# A nanobody at the arginine-flanked strand of BamE

An arginine marks this site on BamE, a component of the outer membrane protein assembly machinery of Pseudomonadota. It sits in a loop leading into a strand, along which a 117-residue nanobody places its three CDR loops. All structures and outcomes here come from computation, so they are plausible forecasts that no experiment has checked.

Target: MAALKPGIGGDEIRSRFGPPASEWHNEDGTVTWEYPQGPEGLQCHMLTLNAVRVLTRVEQVLAEPYFARIEKGWTHDRVRRLLGRPRTAVFFPLKREEVWDWRIESSHPGTQVLFNVHFDEAGAVTGTSRSEQSPGG

Starting nanobody: QVQLAESGGGLVQPGGSLRLSCSASGGDTVFGLMGWYRQAPGKQRELVASIYLSLDPITNYADSVKGRFTISRDNVEKRVYLEMNNLKPEDTAVYYCNAKGFRSEYWGQGTQVTVSS

The two are predicted to dock like this:
Amino acid sequence: MAALKPGIGGDEIRSRFGPPASEWHNEDGTVTWEYPQGPEGLQCHMLTLNAVRVLTRVEQVLAEPYFARIEKGWTHDRVRRLLGRPRTAVFFPLKREEVWDWRIESSHPGTQVLFNVHFDEAGAVTGTSRSEQSPGG
Amino acid sequence: QVQLAESGGGLVQPGGSLRLSCSASGGDTVFGLMGWYRQAPGKQRELVASIYLSLDPITNYADSVKGRFTISRDNVEKRVYLEMNNLKPEDTAVYYCNAKGFRSEYWGQGTQVTVSS
């Protein structure tokens, strides 16, 4: 996925990697396709194609430059558009918050790290955090 | 203590159908995603289908099962179903229920699905 070069056609991408998990139509007439590595993977690629369905940009969005863009007050849709589908999204009724998480690369062998986005009851981002998840269980 | 109970596996002819069920019980864990993985002998375990429990019921499917399998959830219970239609010999595997919560993940013991003439 990350080795794709701009200039490849959308039909070739779909033939090689299947249909995208999501498709967004941008205001400038381009289209963005989401290619996540599924719930267990560490990467999600956003492929942007121009109006004639030719690839112009490939972004691995589960990375610090993208995490840093998230601000208080962002909606579910805006976070979903930025990072793709989360590993899970859990609502905690007593705390009246919802937490979305993604698996991300860990600098510590043997640990699984999650990047978390916290939302209030109205669906607005209240903050982000990181947590560890032990393998197995 | 969280426990996942699978049911519905068995032996079926090619082209046949099966319905798997998984229910979660025990513990206070809140789950946000439930689904099914499968593992054939000598192969790595792979995602088959999953569905979010807490928000929009967005689904994920492996390419090999799209159009043939349907995952659904019970709105009242923490339970998910996998409807498997037009089964093929390559669908033969042990099917495992999986449930993910915040910082947590649980697996069922598995149920055998065998597609053979």
């Amino acid at each position: 996925m990350a080795a794709l070069k701009p200039g490849i056609g959308g039909d070739e991408i779909r033939s090689r990697f299947g249909p995208p998990a999501s498709e967004w139509h941008n205001e400038d007439g381009t289209v963005t396709w989401e290619y996540p590595q599924g719930p267990e993977g560490l990467q999600c690629h956003m492929l942007t194609l121009n109006a004639v369905r030719v690839l112009t940009r490939v972004e691995q969005v589960l990375a610090e430059p993208y995490f840093a863009r998230i601000e208080k007050g962002w909606t579910h849709d805006r976070v979903r558009r930025l990072l793709g589908r989360p590993r899970t999204a859990v609502f905690f009724p007593l705390k009246r918050e919802e937490v979305w998480d993604w698996r991300i690369e860990s600098s510590h062998p043997g640990t699984q790290v999650l990047f978390n986005v916290h939302f209030d009851e109205a669906g607005a981002v209240t903050g982000t955090s990181r947590s560890e998840q032990s393998p197995g269980g | 203590q969280v426990q996942l109970a699978e049911s519905g596996g068995g032996l079926v002819q090619p082209g046949g159908s099966l319905r798997l069920s998984c229910s979660a019980s025990g513990g206070d864990t809140v789950f946000g995603l439930m689904g099914w993985y499968r593992q054939a002998p000598g192969k790595q375990r792979e995602l088959v289908a999953s569905i979010y429990l807490s928000l929009d019921p967005i689904t994920n499917y492996a390419d090999s099962v799209k159009g043939r399998f349907t995952i659904s959830r019970d709105n009242v219970e923490k339970r998910v179903y996998l409807e498997m239609n037009n089964l093929k010999p390559e669908d033969t595997a042990v099917y495992y229920c999986n449930a993910k919560g915040f910082r947590s993940e649980y697996w069922g013991q598995g149920t055998q699905v065998t597609v053979s003439s």

Numbering runs sequentially along each chain, with no antibody scheme. The arginine is the target's R85, and the strand spans R87 to F91. Each step changes one binder residue in the incumbent, the best design so far.

## CDR2 and its surroundings

The first step, L53I, replaces a CDR2 leucine that has no lasting contact with BamE. The variant is predicted to perform worse than the incumbent, and its placement on the target becomes uncertain. Contacts do not explain this, though branching closer to the backbone may disturb the loop.

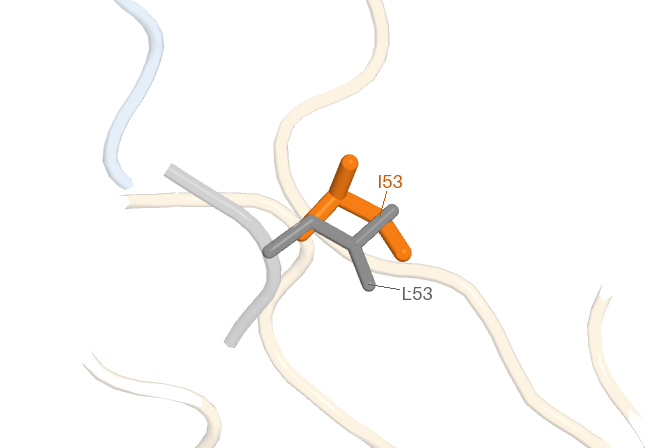
Binder change L53I, with no target residue near enough to draw; in close-ups the old side chain is gray, the new one orange and target residues blue. Dashes in these pictures mark polar contacts in a single prediction; some don't hold up in repeat predictions, and the text doesn't count them.

S50D puts an acid in place of a CDR2 serine that only grazes target P39. The predicted outcome is a gain of affinity, and the change is kept. D50 has no stable contact itself, but its surroundings shift. Binder N60 packs against target R85 in place of binder I58, and binder E105 gains a salt bridge to the target's R103. Binder L33 leaves target P39, and binder Y37 loses its hydrogen bond to target E40. Negative charge may suit this arginine-rich surface.

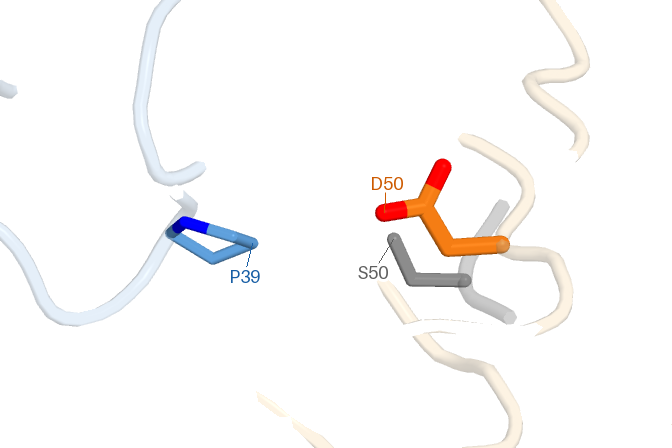
S50D beside target P39.

## CDR1 and CDR3 along the strand

G32P alters a CDR1 glycine that brushes target T88, A89 and V90. Predicted binding is far worse than the incumbent's, and no reliable pose emerges. Proline adds bulk and restricts the backbone, probably where the strand leaves little room.

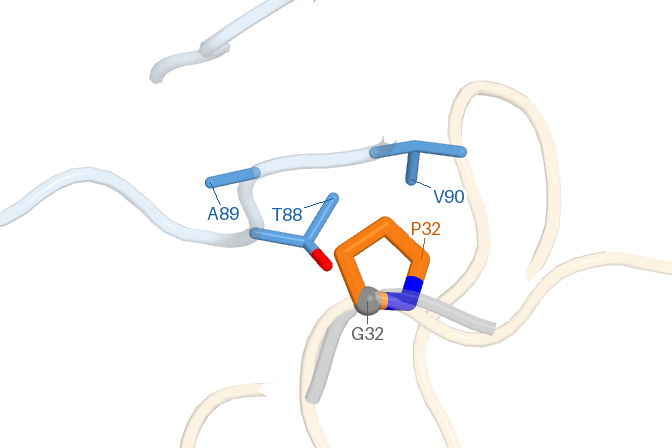
G32P laid onto the earlier pose, with target T88, A89 and V90.

In CDR3, binder E105 lies near the like-charged target E40 and pairs with target R103. Should the binder carry E105H, its affinity is expected to fall steeply. The variant cannot be placed with confidence, which suggests that the salt bridge is worth more than relief from the repulsion.

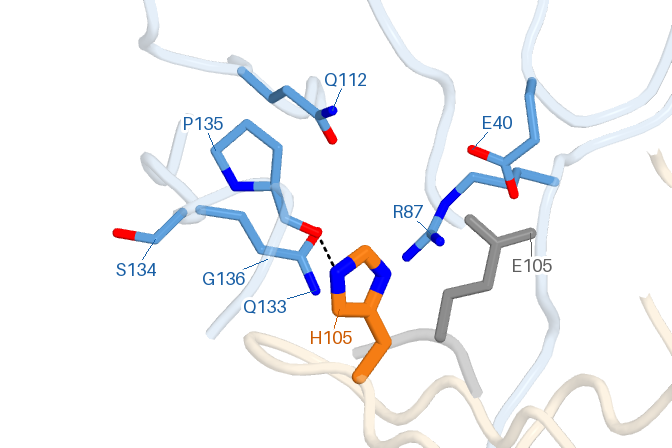
E105H with target residues including E40, R87 and Q133.

G32H returns to the glycine skirting target T88 to V90. Introducing it sharply lowers predicted affinity and leaves the pose unresolved. Histidine allows more backbone freedom than proline, so crowding is the likelier shared cause.

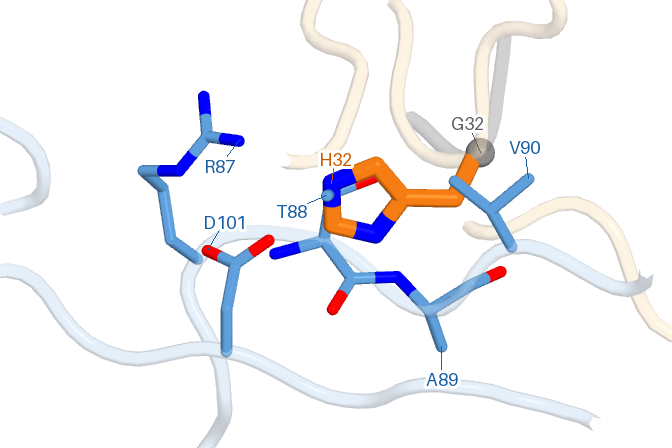
G32H laid onto the earlier pose, with target R87 to V90 and D101.

Y106T shrinks a CDR3 tyrosine with no persistent target contact. The variant is computed to perform worse than the incumbent and lacks a dependable pose. No lost contact accounts for this; the ring may support the nanobody's own loop.

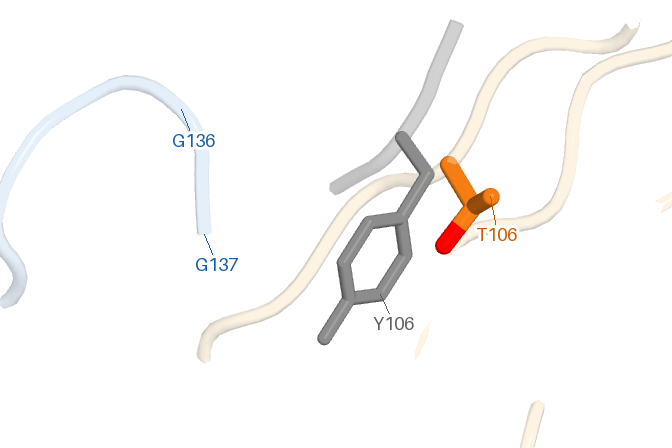
Y106T near target G136 and G137.

G101F adds a ring to a CDR3 glycine whose backbone hydrogen-bonds to target R87. The prediction is a large loss of affinity, with no convincing placement. Bulk here probably keeps the loop from approaching the strand.

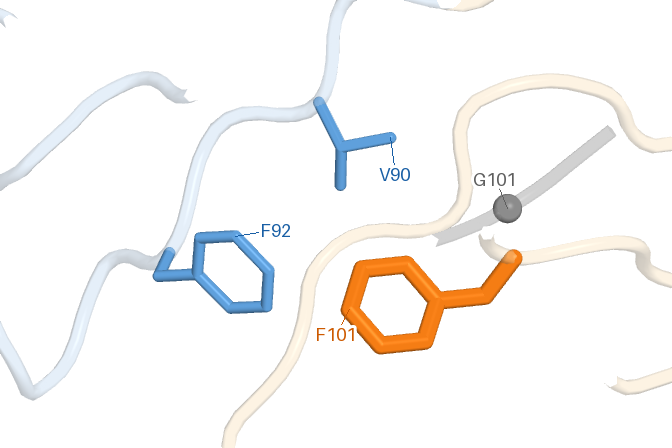
G101F with target V90 and F92.

## Side chains at the strand and the neighbouring sheet

Y52L changes a CDR2 tyrosine that hydrogen-bonds to the backbone of target P86 and rests against P86, T88 and A89. Modelled binding is better than the incumbent's, so this variant takes over. Leucine preserves that packing without the hydrogen bond. Elsewhere, binder G32 forms a backbone-to-backbone hydrogen bond with target A89, and binder S54 bonds to target E98. Binder L33 trades target T88 for P39, while binder N60 stops packing on target R85. The smaller side chain may let CDR1 settle against the strand.

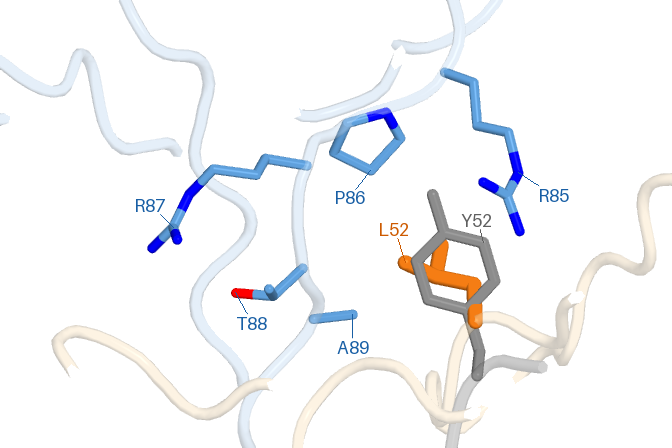
Y52L with target R85 to A89.

Binder F102, in CDR3, lies against target D101, L114 and N116, and its backbone bonds to target R87. Should the binder carry F102P, its affinity is expected to fall. Proline keeps the backbone bond but packs on target V90 instead. Binder L52 and R103 gain contact with target R85 and Q133 respectively, and binder L33 loses target P39. These adjustments apparently cannot replace the ring's reach across the sheet.

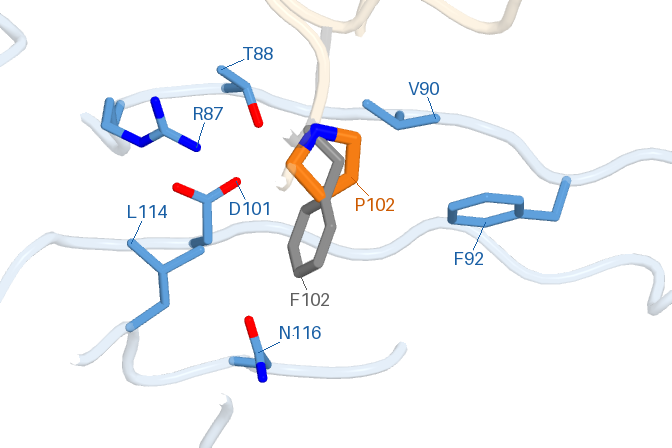
F102P with target residues including R87, V90, L114 and N116.

R103H replaces the binder's own R103, which hydrogen-bonds to the backbone of target E132. Introducing it leaves predicted affinity about the same, and the incumbent stays. Histidine packs against target Q133 and hydrogen-bonds to it, plausibly exchanging one polar contact for another of similar value.

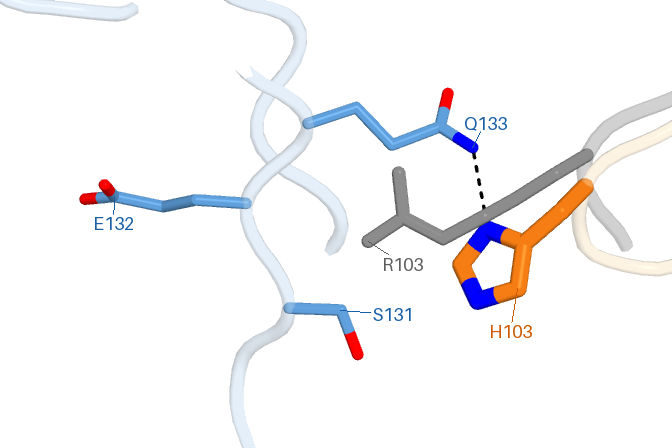
R103H with target S131, E132 and Q133.

G101R revisits the CDR3 glycine, which now only skims target R87, T88 and V90. The variant is predicted to perform far worse than the incumbent and finds no secure pose. Since a flexible, charged side chain fares as poorly as phenylalanine, the position probably needs glycine's small size or backbone freedom.

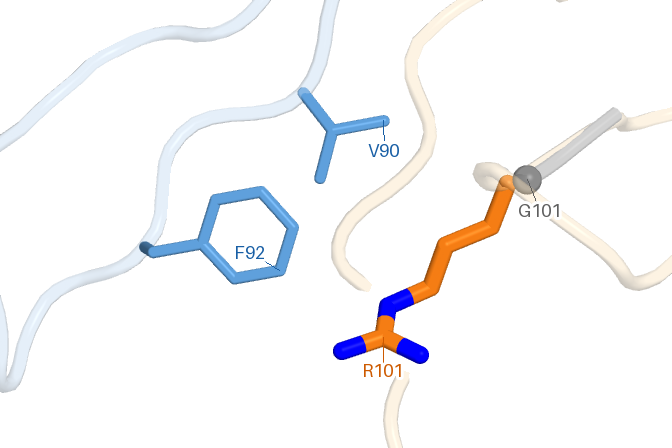
G101R with target V90 and F92.

F102N puts a small amide in place of the ring covering target D101, L114 and N116. The computed outcome is a large loss of affinity. Only the backbone bond to target R87 remains. Proline retains some nonpolar packing and loses less, which suggests that this position depends on hydrophobic contact.

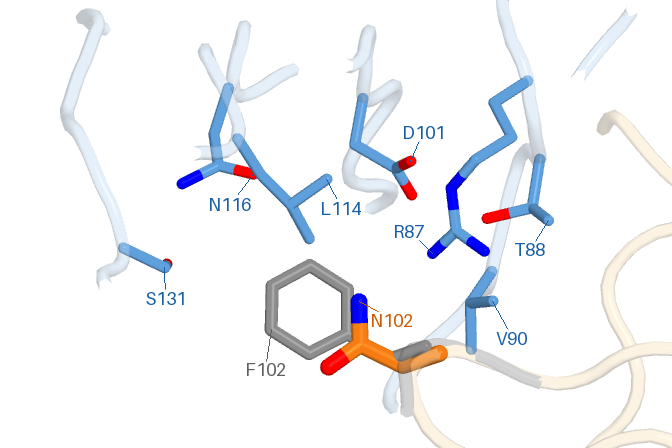
F102N with target residues including R87, D101, L114 and N116.

## CDR1 and CDR2 around target A89

S54R lengthens the CDR2 serine that hydrogen-bonds to target E98. Predicted binding is far worse than the incumbent's, and the pose is uncertain. Arginine could in principle pair with the glutamate, but there is probably too little space for it.

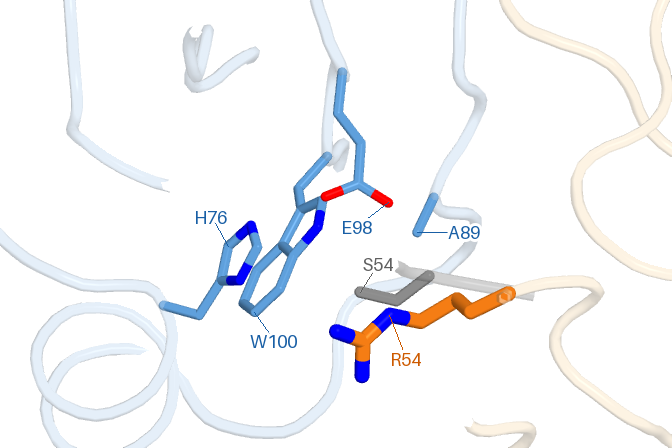
S54R with target H76, A89, E98 and W100.

Binder G32 now shares a backbone hydrogen bond with target A89. Should the binder carry G32Y, its affinity is expected to drop steeply. No trustworthy pose results, presumably because the ring holds the two backbones apart.

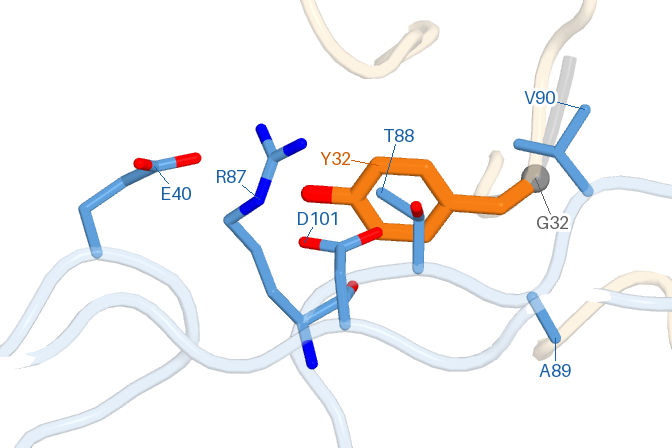
G32Y laid onto the earlier pose, with target E40, R87 to V90 and D101.

S54G removes the serine side chain that bonds to target E98. Introducing it greatly raises predicted affinity, and the variant becomes the incumbent. G54 makes a backbone-to-backbone hydrogen bond with target A89, and binder L52 gains packing on target R85. Read alongside S54R, this suggests that a close backbone approach matters more here than a side-chain partner for the glutamate.

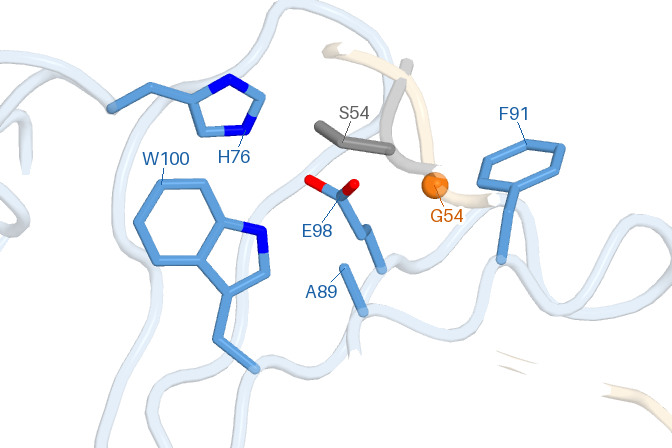
S54G with target H76, A89, F91, E98 and W100.

G32R places arginine at the CDR1 glycine, still bonded through its backbone to target A89. The variant is modelled to perform far worse than the incumbent, without a credible pose. As with proline, histidine and tyrosine, the likely obstacle is lack of room.

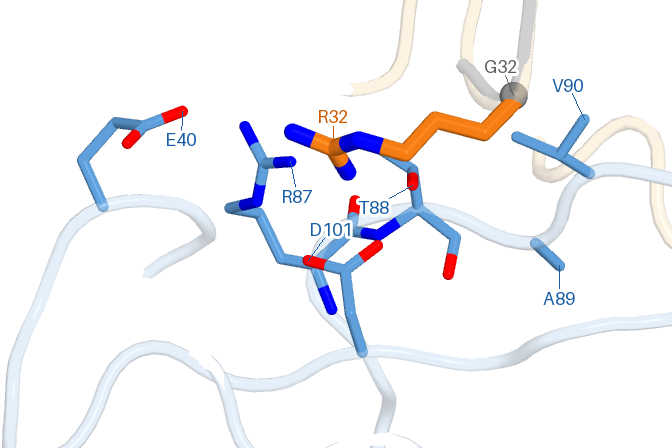
G32R laid onto the earlier pose, with target E40, R87 to V90 and D101.

## The interface as a whole

The best design carries S50D + Y52L + S54G. It is predicted to bind far better than the starting nanobody, and its modelled interface is confident.

Final nanobody: QVQLAESGGGLVQPGGSLRLSCSASGGDTVFGLMGWYRQAPGKQRELVADILLGLDPITNYADSVKGRFTISRDNVEKRVYLEMNNLKPEDTAVYYCNAKGFRSEYWGQGTQVTVSS

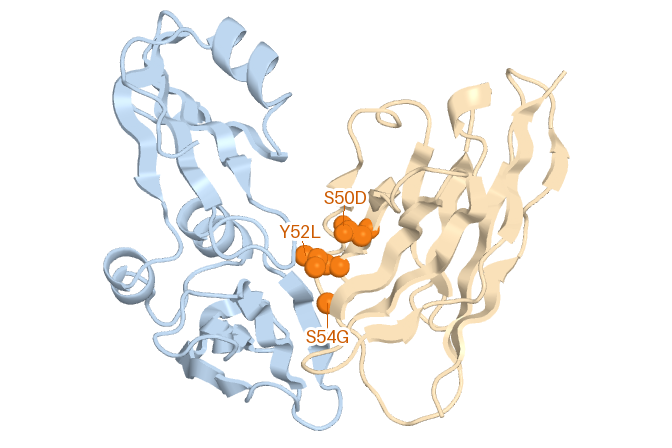
The final complex, with BamE pale blue, the nanobody pale orange and side chains that differ from the start as orange spheres.

The predictions favor a binder that brings its backbone close to the target strand. Glycines at binder positions 32 and 54 both hydrogen-bond to the backbone of target A89, and glycine is also preferred at binder position 101. Around them, binder V30 packs on target V90, L33 on target P39 and T88, and L55 on target F91, E98 and E121.

Nonpolar side chains do best when sized to their place. Leucine at binder position 52 covers target R85, P86, T88 and A89, while phenylalanine at 102 reaches target L114, N116 and S131 and bonds through its backbone to R87. Charges complement the target: in the final model, binder D50 forms a salt bridge with R85, and binder K100 with E40. Binder position 103 accepts either arginine or histidine.

The models disfavor bulk at binder positions 32, 54 and 101, and loss of the ring at 102. They also favor retaining binder L53, E105 and Y106, even though none makes a steady contact in the final interface.